The target is the Miro domain of mitochondrial Rho GTPase 1 from Yarrowia lipolytica.

Target sequence: NDVIRIVVCGDEGVGKSSLITSLIKDTYVPNIQKLLPPITIPKGFSSSPDAPLSTVIVDTQFSNSPAEAEHLHREIRQANVIWLVYSDHYSCERVSIFWLPYFRNLGVNLPIVLCANVFDDVDSWNSRDSERIISDEMIPILREFKEIESCIRVSAKLNHNINQAFYLCQKAVMH

Starting nanobody, numbered sequentially along the chain: QVQLQESGGGLVQAGGSLRLSCAASERVENAEYVGWYRQAPGKEREFVATIYSDGTTDYADSVKGRFTISRDNAKNTVYLQMNSLKPEDTAVYYCAAVYFFDDILYRYWGQGTQVTVSS

Structure prediction before any mutation:
């Protein structure tokens, strides 16, 4: 297959659509619709010179609706990598308690890039609280869940590390 | 790109000992942690032991008291001393390390070394 498919997963409100839009526009866009249609990034367009394939980014929505659950399941089964997003303490706990077990139950065996979409101002981004995300959240999750290949802090609002997270998703597929 | 190479696996009788080595192409004291995982045929890869950058360690319940993880910074190597081996310890053992470079936490895996414990 000549296409990388990235499925973006995470609780409602963690900023999945904002991250995708910030990637495409290379800037923050407020007030985006909740669920974007699939977006194709042609090969050679991104800042990732080692990714010679085009990439489809699939936004998702999670709810208790059976139709949305089935759609999410289908998108995950077609994906090559999961871009898993959280944004606060609650959604971080949901990564371990719900999302990672859910992927295991599906049996899809996909690599996962874990993103903390955090801090909407420069001072918070550079704070010791931001460093504690690495030590207190990401490292323990990485140790417990071997499926996670990498972790990165991002900020849709500050347009920080968005391209890097995208590159990590492509890299996870390319080896 | 970090490369990890395991060695020291082999065939050993139950009750015996082996020491596994994981040599890294990057300084092991710069890793957030280095650890060992294992995968028996038909089973999922499972955690065995971890040594963190500050030298603290953690172990799976099934190996506590029998296995010891250690680090030799001068040799750029992490060891897993496995004592009182049981047939259920039979698996491919993988070294894994997590490094923090350029705002990215990234996990690297070795190729694995076979440990076989005969009864």

All structures and effects described here are predictions, with no binding measurements behind them.

The first mutant has leucine in place of the binder's Phe100, and the modelled interaction is essentially unchanged. Either side chain at this CDR3 position rests against target Ile134, which suggests that the contact needs no aromatic ring. The starting design remains the parent, meaning the best design so far, which is replaced only when a mutant improves on it.

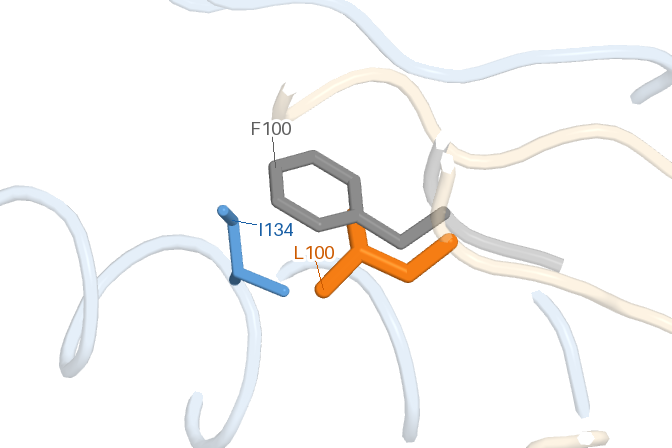
Leucine in place of Phe100 beside target Ile134, with the old side chain gray, the new one orange and the target residue blue. Only one of the repeated predictions is pictured each time, with dashes for its possible hydrogen bonds; the discussion ignores those that don't recur across predictions.

With isoleucine in place of Phe100 and arginine in place of Ile104, the modelled interaction gets much weaker. Both positions keep their nonpolar partners, and Arg104 adds a hydrogen bond to target Gln164, but binder Tyr106 loses target Glu149. Setting a charge against target Ile152 and Leu168 may be costly.

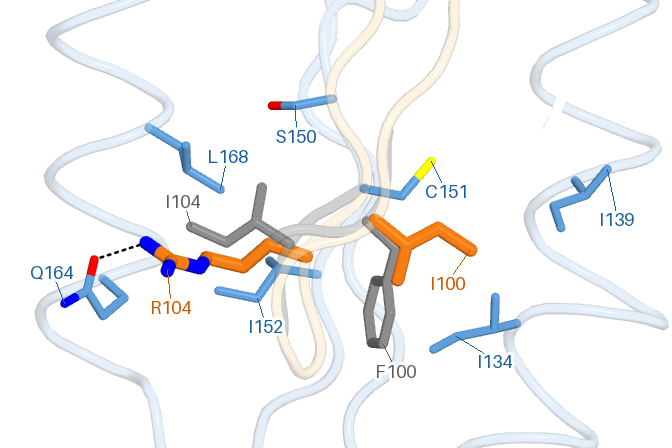
Arginine in place of Ile104 and isoleucine in place of Phe100, with target Ile134, Ile152, Gln164 and Leu168.

Valine in place of Tyr33, tyrosine in place of Leu105 and histidine in place of Tyr106 leave the modelled interaction about the same. Val33 in CDR1 makes no steady contact, and His106 gives up packing against target Leu168 and Lys171. Tyr105 keeps most of leucine's contacts and adds a hydrogen bond to target Ser135, so gains may offset losses.

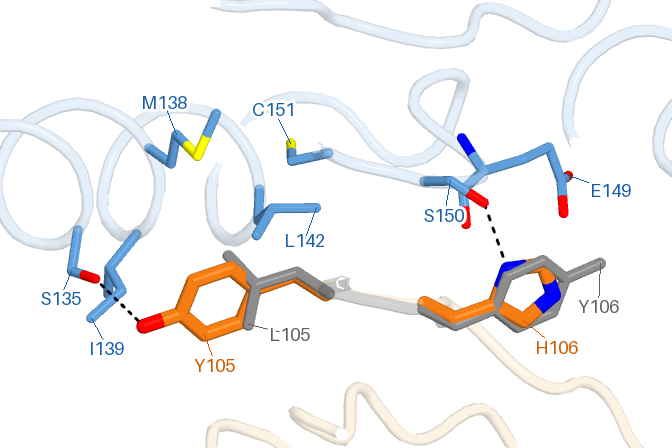
Tyrosine in place of Leu105 and histidine in place of Tyr106, with target Ser135, Leu142 and Ser150.

Tryptophan in place of Asp58, methionine in place of Val98 and tyrosine in place of Arg107 greatly weaken the modelled interaction. In the parent, Asp58 forms a salt bridge with target Arg143, and Arg107 hydrogen-bonds to the target backbone at Leu142, Phe145 and Ile148. The mutant cannot be placed reliably, so its contacts are unknown.

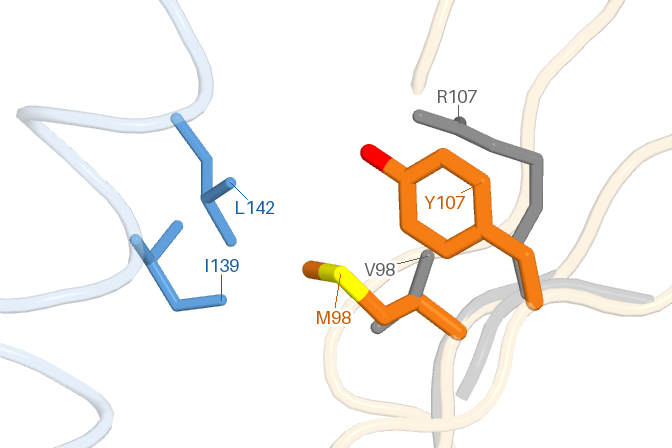
Tyrosine in place of Arg107 and methionine in place of Val98, with the parent overlaid on the new pose near target Ile139 and Leu142.

A mutant with leucine in place of Glu32, methionine in place of Val98 and asparagine in place of Tyr106 has a weaker modelled interaction. Leu32 gains target Leu142, but Met98 only grazes that residue, and Asn106 retains just target Ser150. Reduced packing by CDR3 is a plausible cause.

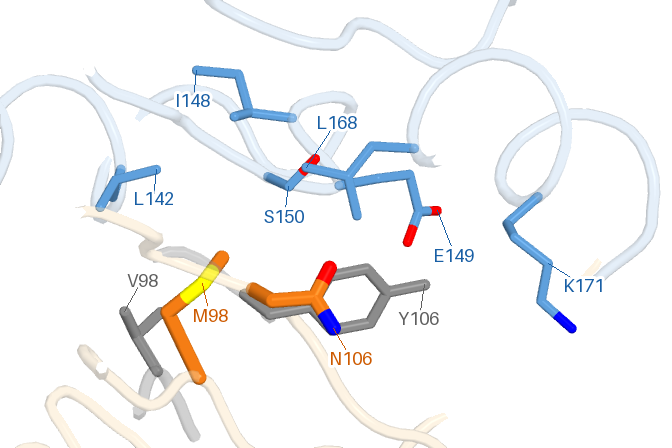
Asparagine in place of Tyr106 and methionine in place of Val98, with target Leu142, Ser150 and Leu168.

Threonine in place of Asp103, serine in place of Ile104 and tryptophan in place of Arg107 make the modelled interaction far weaker. The substitutions remove a nonpolar partner of target Ile152 and Leu168, along with arginine's hydrogen-bonding group. The resulting pose is too uncertain to show which loss matters.

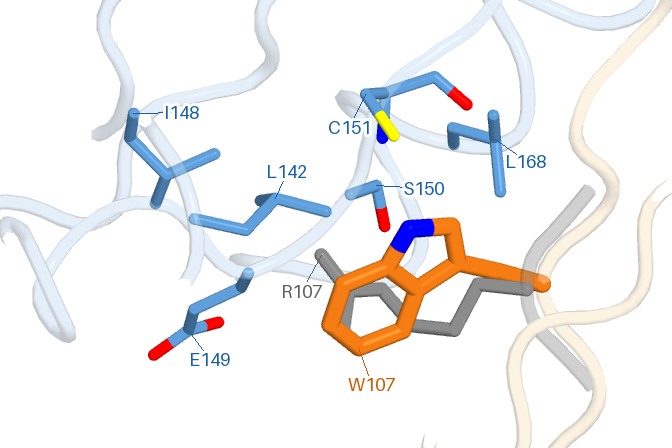
Tryptophan in place of Arg107, with the parent overlaid on the new pose near target Leu142, Ile148 and Glu149.

With serine in place of Thr56, glutamate in place of Asp58 and glycine in place of Asp103, the modelled interaction gets stronger. In CDR2, position 56 still makes no steady contact, while the longer Glu58 preserves the salt bridge to target Arg143. Gly103 gives up bonds to target Arg153 and Asn161, and binder Glu32 gains a salt bridge to target Arg132. Glycine may let CDR3 settle differently, but no substitution can be credited alone. This mutant becomes the parent.

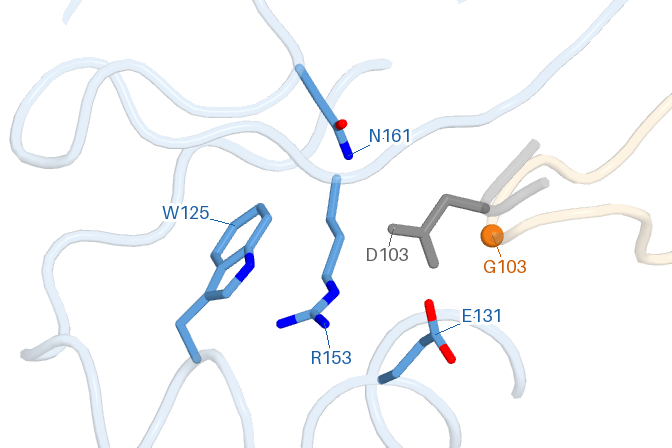
Glycine in place of Asp103, with target Glu131, Arg153 and Asn161.

Lysine in place of Ser53 and leucine in place of Phe100 slightly strengthen the modelled interaction, and both are carried forward. Position 53 has no steady contact in either form. Phe100 lies against target Glu131 and Ser135 in this parent, whereas Leu100 returns to target Ile134, as does binder Leu105. That nonpolar packing may explain the small gain, although leucine alone is neutral in the starting design.

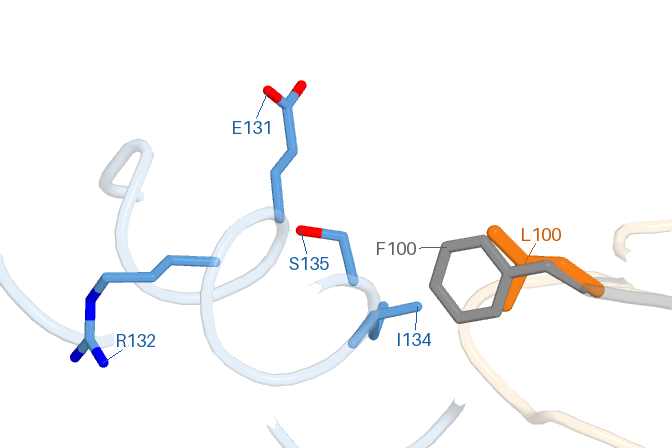
Leucine in place of Phe100, with target Glu131, Ile134 and Ser135.

Combining tryptophan in place of Tyr33 with asparagine in place of Arg107 gives a much weaker modelled interaction. Trp33 touches only target Arg143 and lacks tyrosine's bonds to the target backbone. The short Asn107 still bonds to the backbone of target Ile148 and Glu149, but no longer to that of Leu142, Phe145 or Lys146.

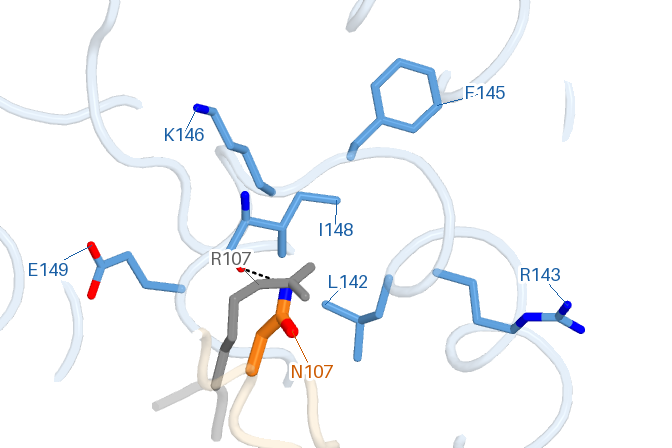
Asparagine in place of Arg107, with target Leu142, Phe145, Lys146 and Ile148.

Aspartate in place of Asn30, phenylalanine in place of Tyr33 and histidine in place of Arg107 have little net effect on the modelled interaction. Position 30 stays out of the interface, and Phe33 lies against target Ile139, Leu142 and Arg143. His107 loses the same hydrogen bonds as Asn107, so those bonds appear dispensable in this combination. Unlike asparagine, it still packs against target Glu149.

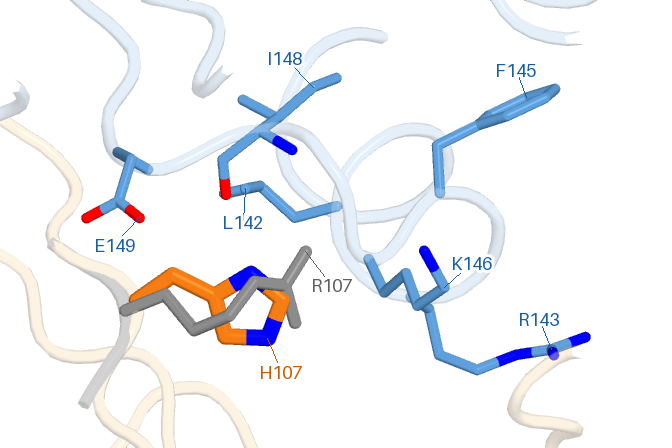
Histidine in place of Arg107, with target Leu142, Ile148 and Glu149.

With valine in place of Ile104, the modelled interaction holds steady. The smaller side chain loses target Gln164 but still covers target Ile152 and Leu168, apparently the more important contacts.

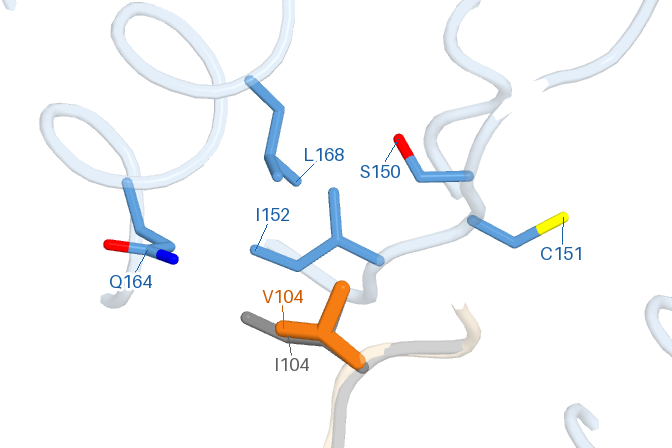
Valine in place of Ile104, with target Ile152, Gln164 and Leu168.

Tryptophan in place of Tyr33, on its own, leaves the modelled interaction much as it is. The indole packs against target Leu142 and Arg143, trading tyrosine's hydrogen bonds for one to the backbone of target Ile139. The earlier loss with Trp33 and Asn107 therefore probably reflects the asparagine, or the pairing.

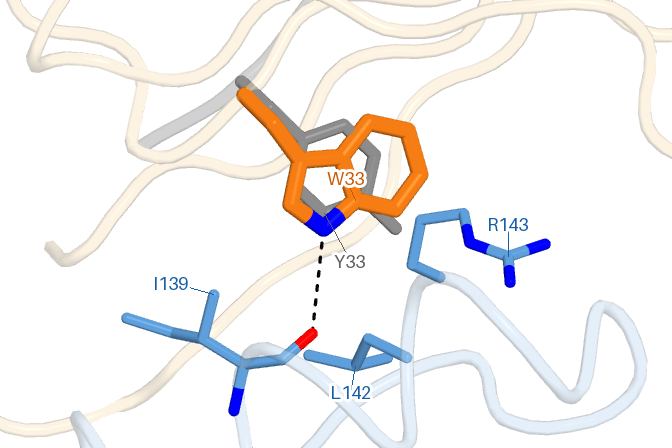
Tryptophan in place of Tyr33, with target Ile139, Leu142 and Arg143.

Isoleucine in place of Glu32, valine in place of Leu100 and phenylalanine in place of Gly103 weaken the modelled interaction sharply. Ile32 keeps target Ile139, while Val100 loses target Ile134 and Phe103 takes it up. Binder Tyr33 and Tyr37 both lose hydrogen bonds to the backbone of target Arg143, suggesting a wider shift in the fit.

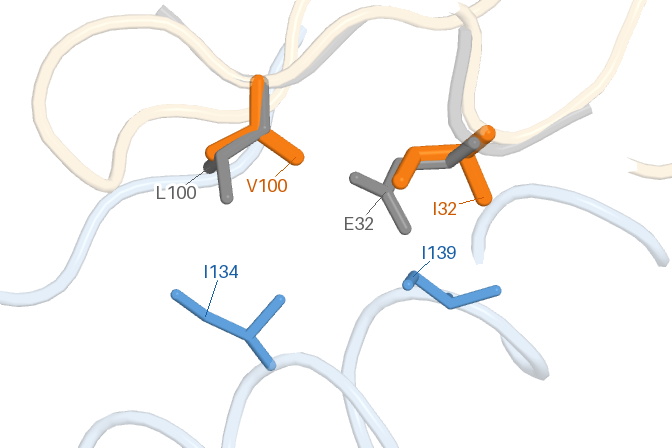
Isoleucine in place of Glu32 and valine in place of Leu100, with target Ile134 and Ile139.

With leucine in place of Glu32, aspartate in place of Glu58 and valine in place of Ile104, the modelled interaction gets far weaker. Each position keeps its main partners, so local contacts explain little, although binder Tyr33 loses its bonds to the target backbone. Since Val104 alone is neutral, suspicion falls on Leu32, Asp58 or the combination.

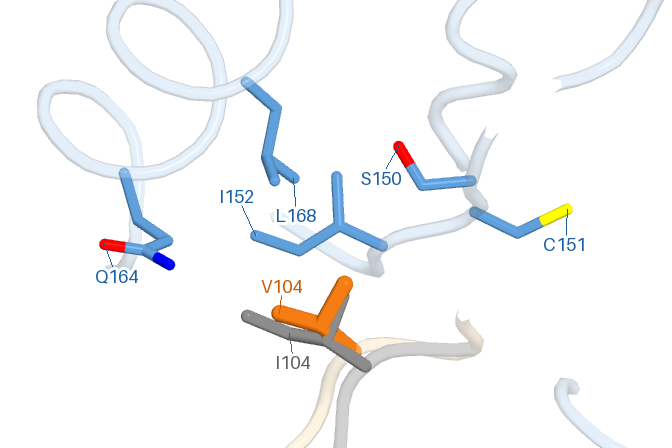
Valine in place of Ile104, with target Ile152, Gln164 and Leu168.

A mutant carrying aspartate in place of Tyr52, lysine in place of Ile104 and methionine in place of Leu105 shows a much weaker modelled interaction. Asp52 forms a salt bridge with target Arg143 as binder Glu58 loses its own, and Met105 keeps most of leucine's contacts. Lys104, like arginine earlier, brings a probably unfavorable charge to target Ile152 and Leu168.

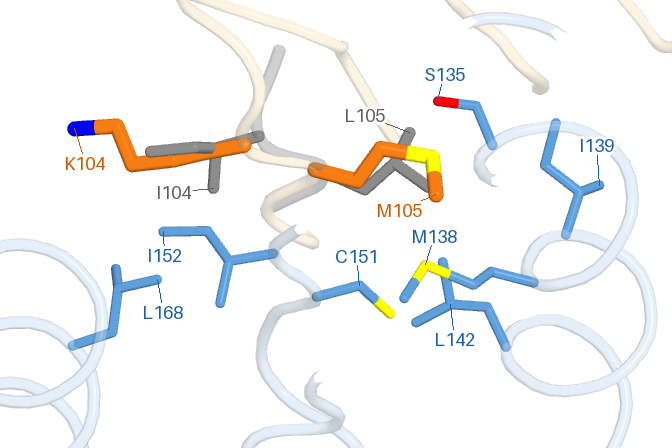
Methionine in place of Leu105 and lysine in place of Ile104, with target Met138, Leu142, Ile152 and Leu168.

Lysine in place of Leu100, tyrosine in place of Ile104 and glutamate in place of Arg107 leave the modelled interaction far weaker. No dependable pose emerges. A charge near target Ile134 and an acid facing the target's backbone carbonyls could both be unfavorable.

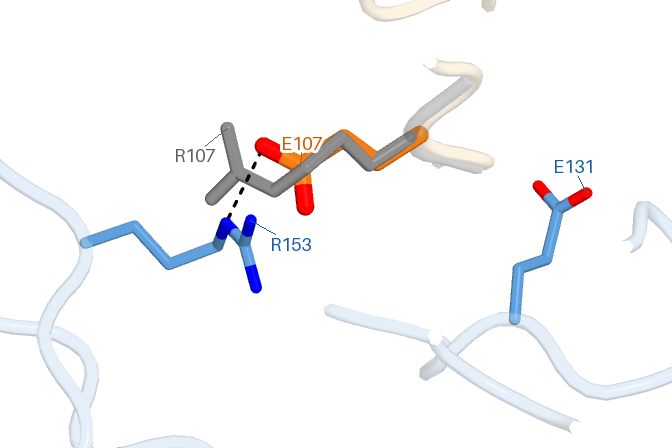
Glutamate in place of Arg107, with the parent overlaid on the new pose and target Glu131 and Arg153 drawn.

With phenylalanine in place of Tyr33 as the only substitution, the modelled interaction gets stronger. Removing the hydroxyl sacrifices hydrogen bonds to the target backbone, but the ring keeps target Ile139 and Arg143 and adds packing against Leu142. The hydroxyl's bonds may not repay the cost of burying it. Phe33 joins the parent, and its benefit suggests that Asp30 or His107 offsets it in the earlier combination.

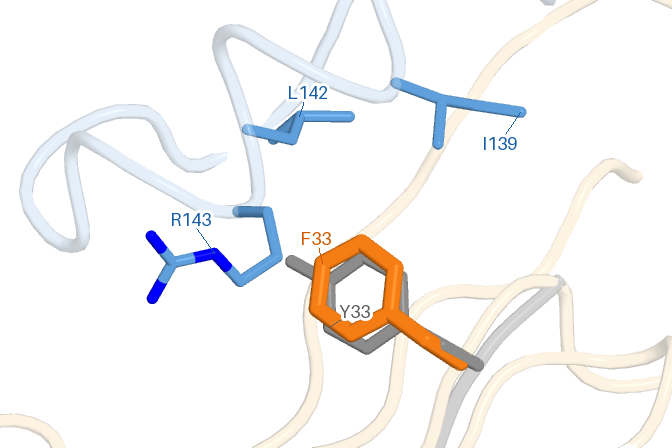
Phenylalanine in place of Tyr33, with target Ile139, Leu142 and Arg143.

Aspartate in place of Glu32, tyrosine in place of Phe33 and phenylalanine in place of Leu100 weaken the modelled interaction. Asp32 pairs with target Arg132 but approaches the like-charged target Asp136. Tyr33 retains only target Arg143, and Phe100 moves off target Ile134, so lost nonpolar packing probably contributes.

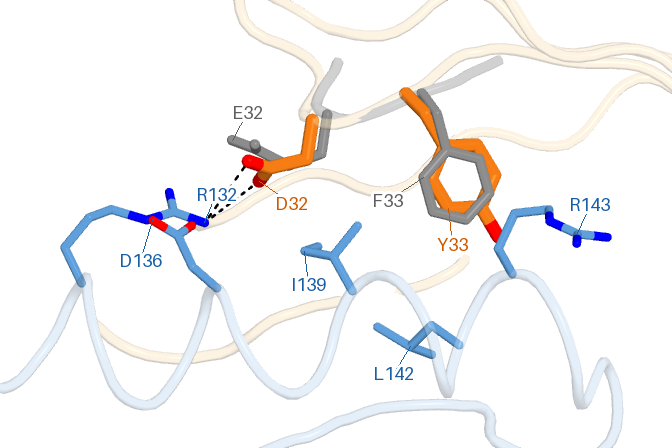
Tyrosine in place of Phe33 and aspartate in place of Glu32, with target Arg132, Asp136, Ile139 and Arg143.

With leucine in place of Phe33 and serine in place of Tyr106, the modelled interaction is about level with the parent's. Leu33 touches only target Arg143, and Ser106 loses target Leu168. New salt bridges from binder Glu32 and Glu44 to target Arg132 and Lys146, respectively, may compensate.

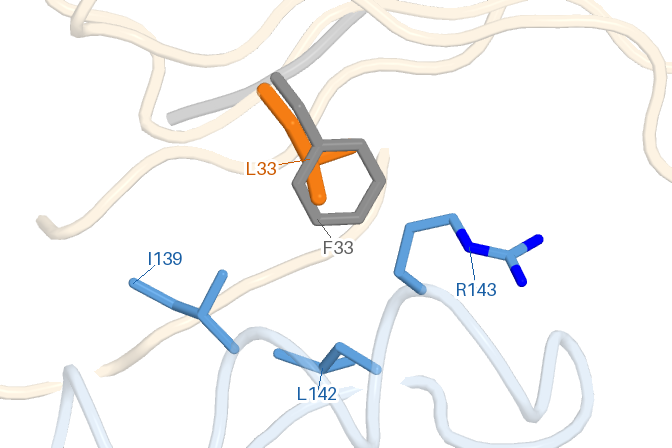
Leucine in place of Phe33, with target Ile139, Leu142 and Arg143.

The best design overall carries Phe33, Lys53, Ser56, Glu58, Leu100 and Gly103. Its interface is confidently predicted, and its modelled interaction is much stronger than the starting design's.

Final sequence: QVQLQESGGGLVQAGGSLRLSCAASERVENAEFVGWYRQAPGKEREFVATIYKDGSTEYADSVKGRFTISRDNAKNTVYLQMNSLKPEDTAVYYCAAVYLFDGILYRYWGQGTQVTVSS

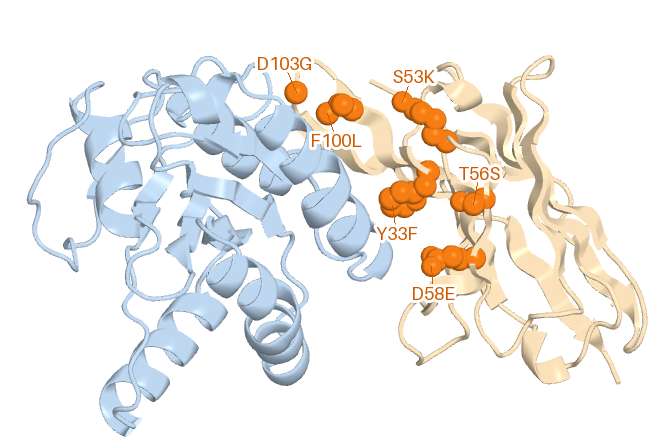
The final complex, with the target pale blue, the binder pale orange and side chains that differ from the start as orange spheres.

The predictions favor nonpolar side chains against the target's helical residues Ile134, Met138, Ile139 and Leu142, supplied here by binder Phe33, Leu100 and Leu105. Of these, only Phe33 shows a benefit in isolation. Binder position 104 suits isoleucine or valine against target Ile152 and Leu168, whereas position 106 seems more permissive.

The favored polar contacts are main-chain bonds from binder Leu105 and Arg107 to target Cys151 and Glu149, with the Arg107 side chain reaching the target backbone around Phe145. Target Arg143 is met by an acid at binder position 58, glutamate in the best design, and by binder Tyr37, Phe47, Thr50 and Tyr52.

The predictions disfavor charged or polar residues at binder position 104, replacement of Glu32, and asparagine, glutamate, tyrosine or tryptophan at position 107. Each of these cautions rests on mutants with several substitutions.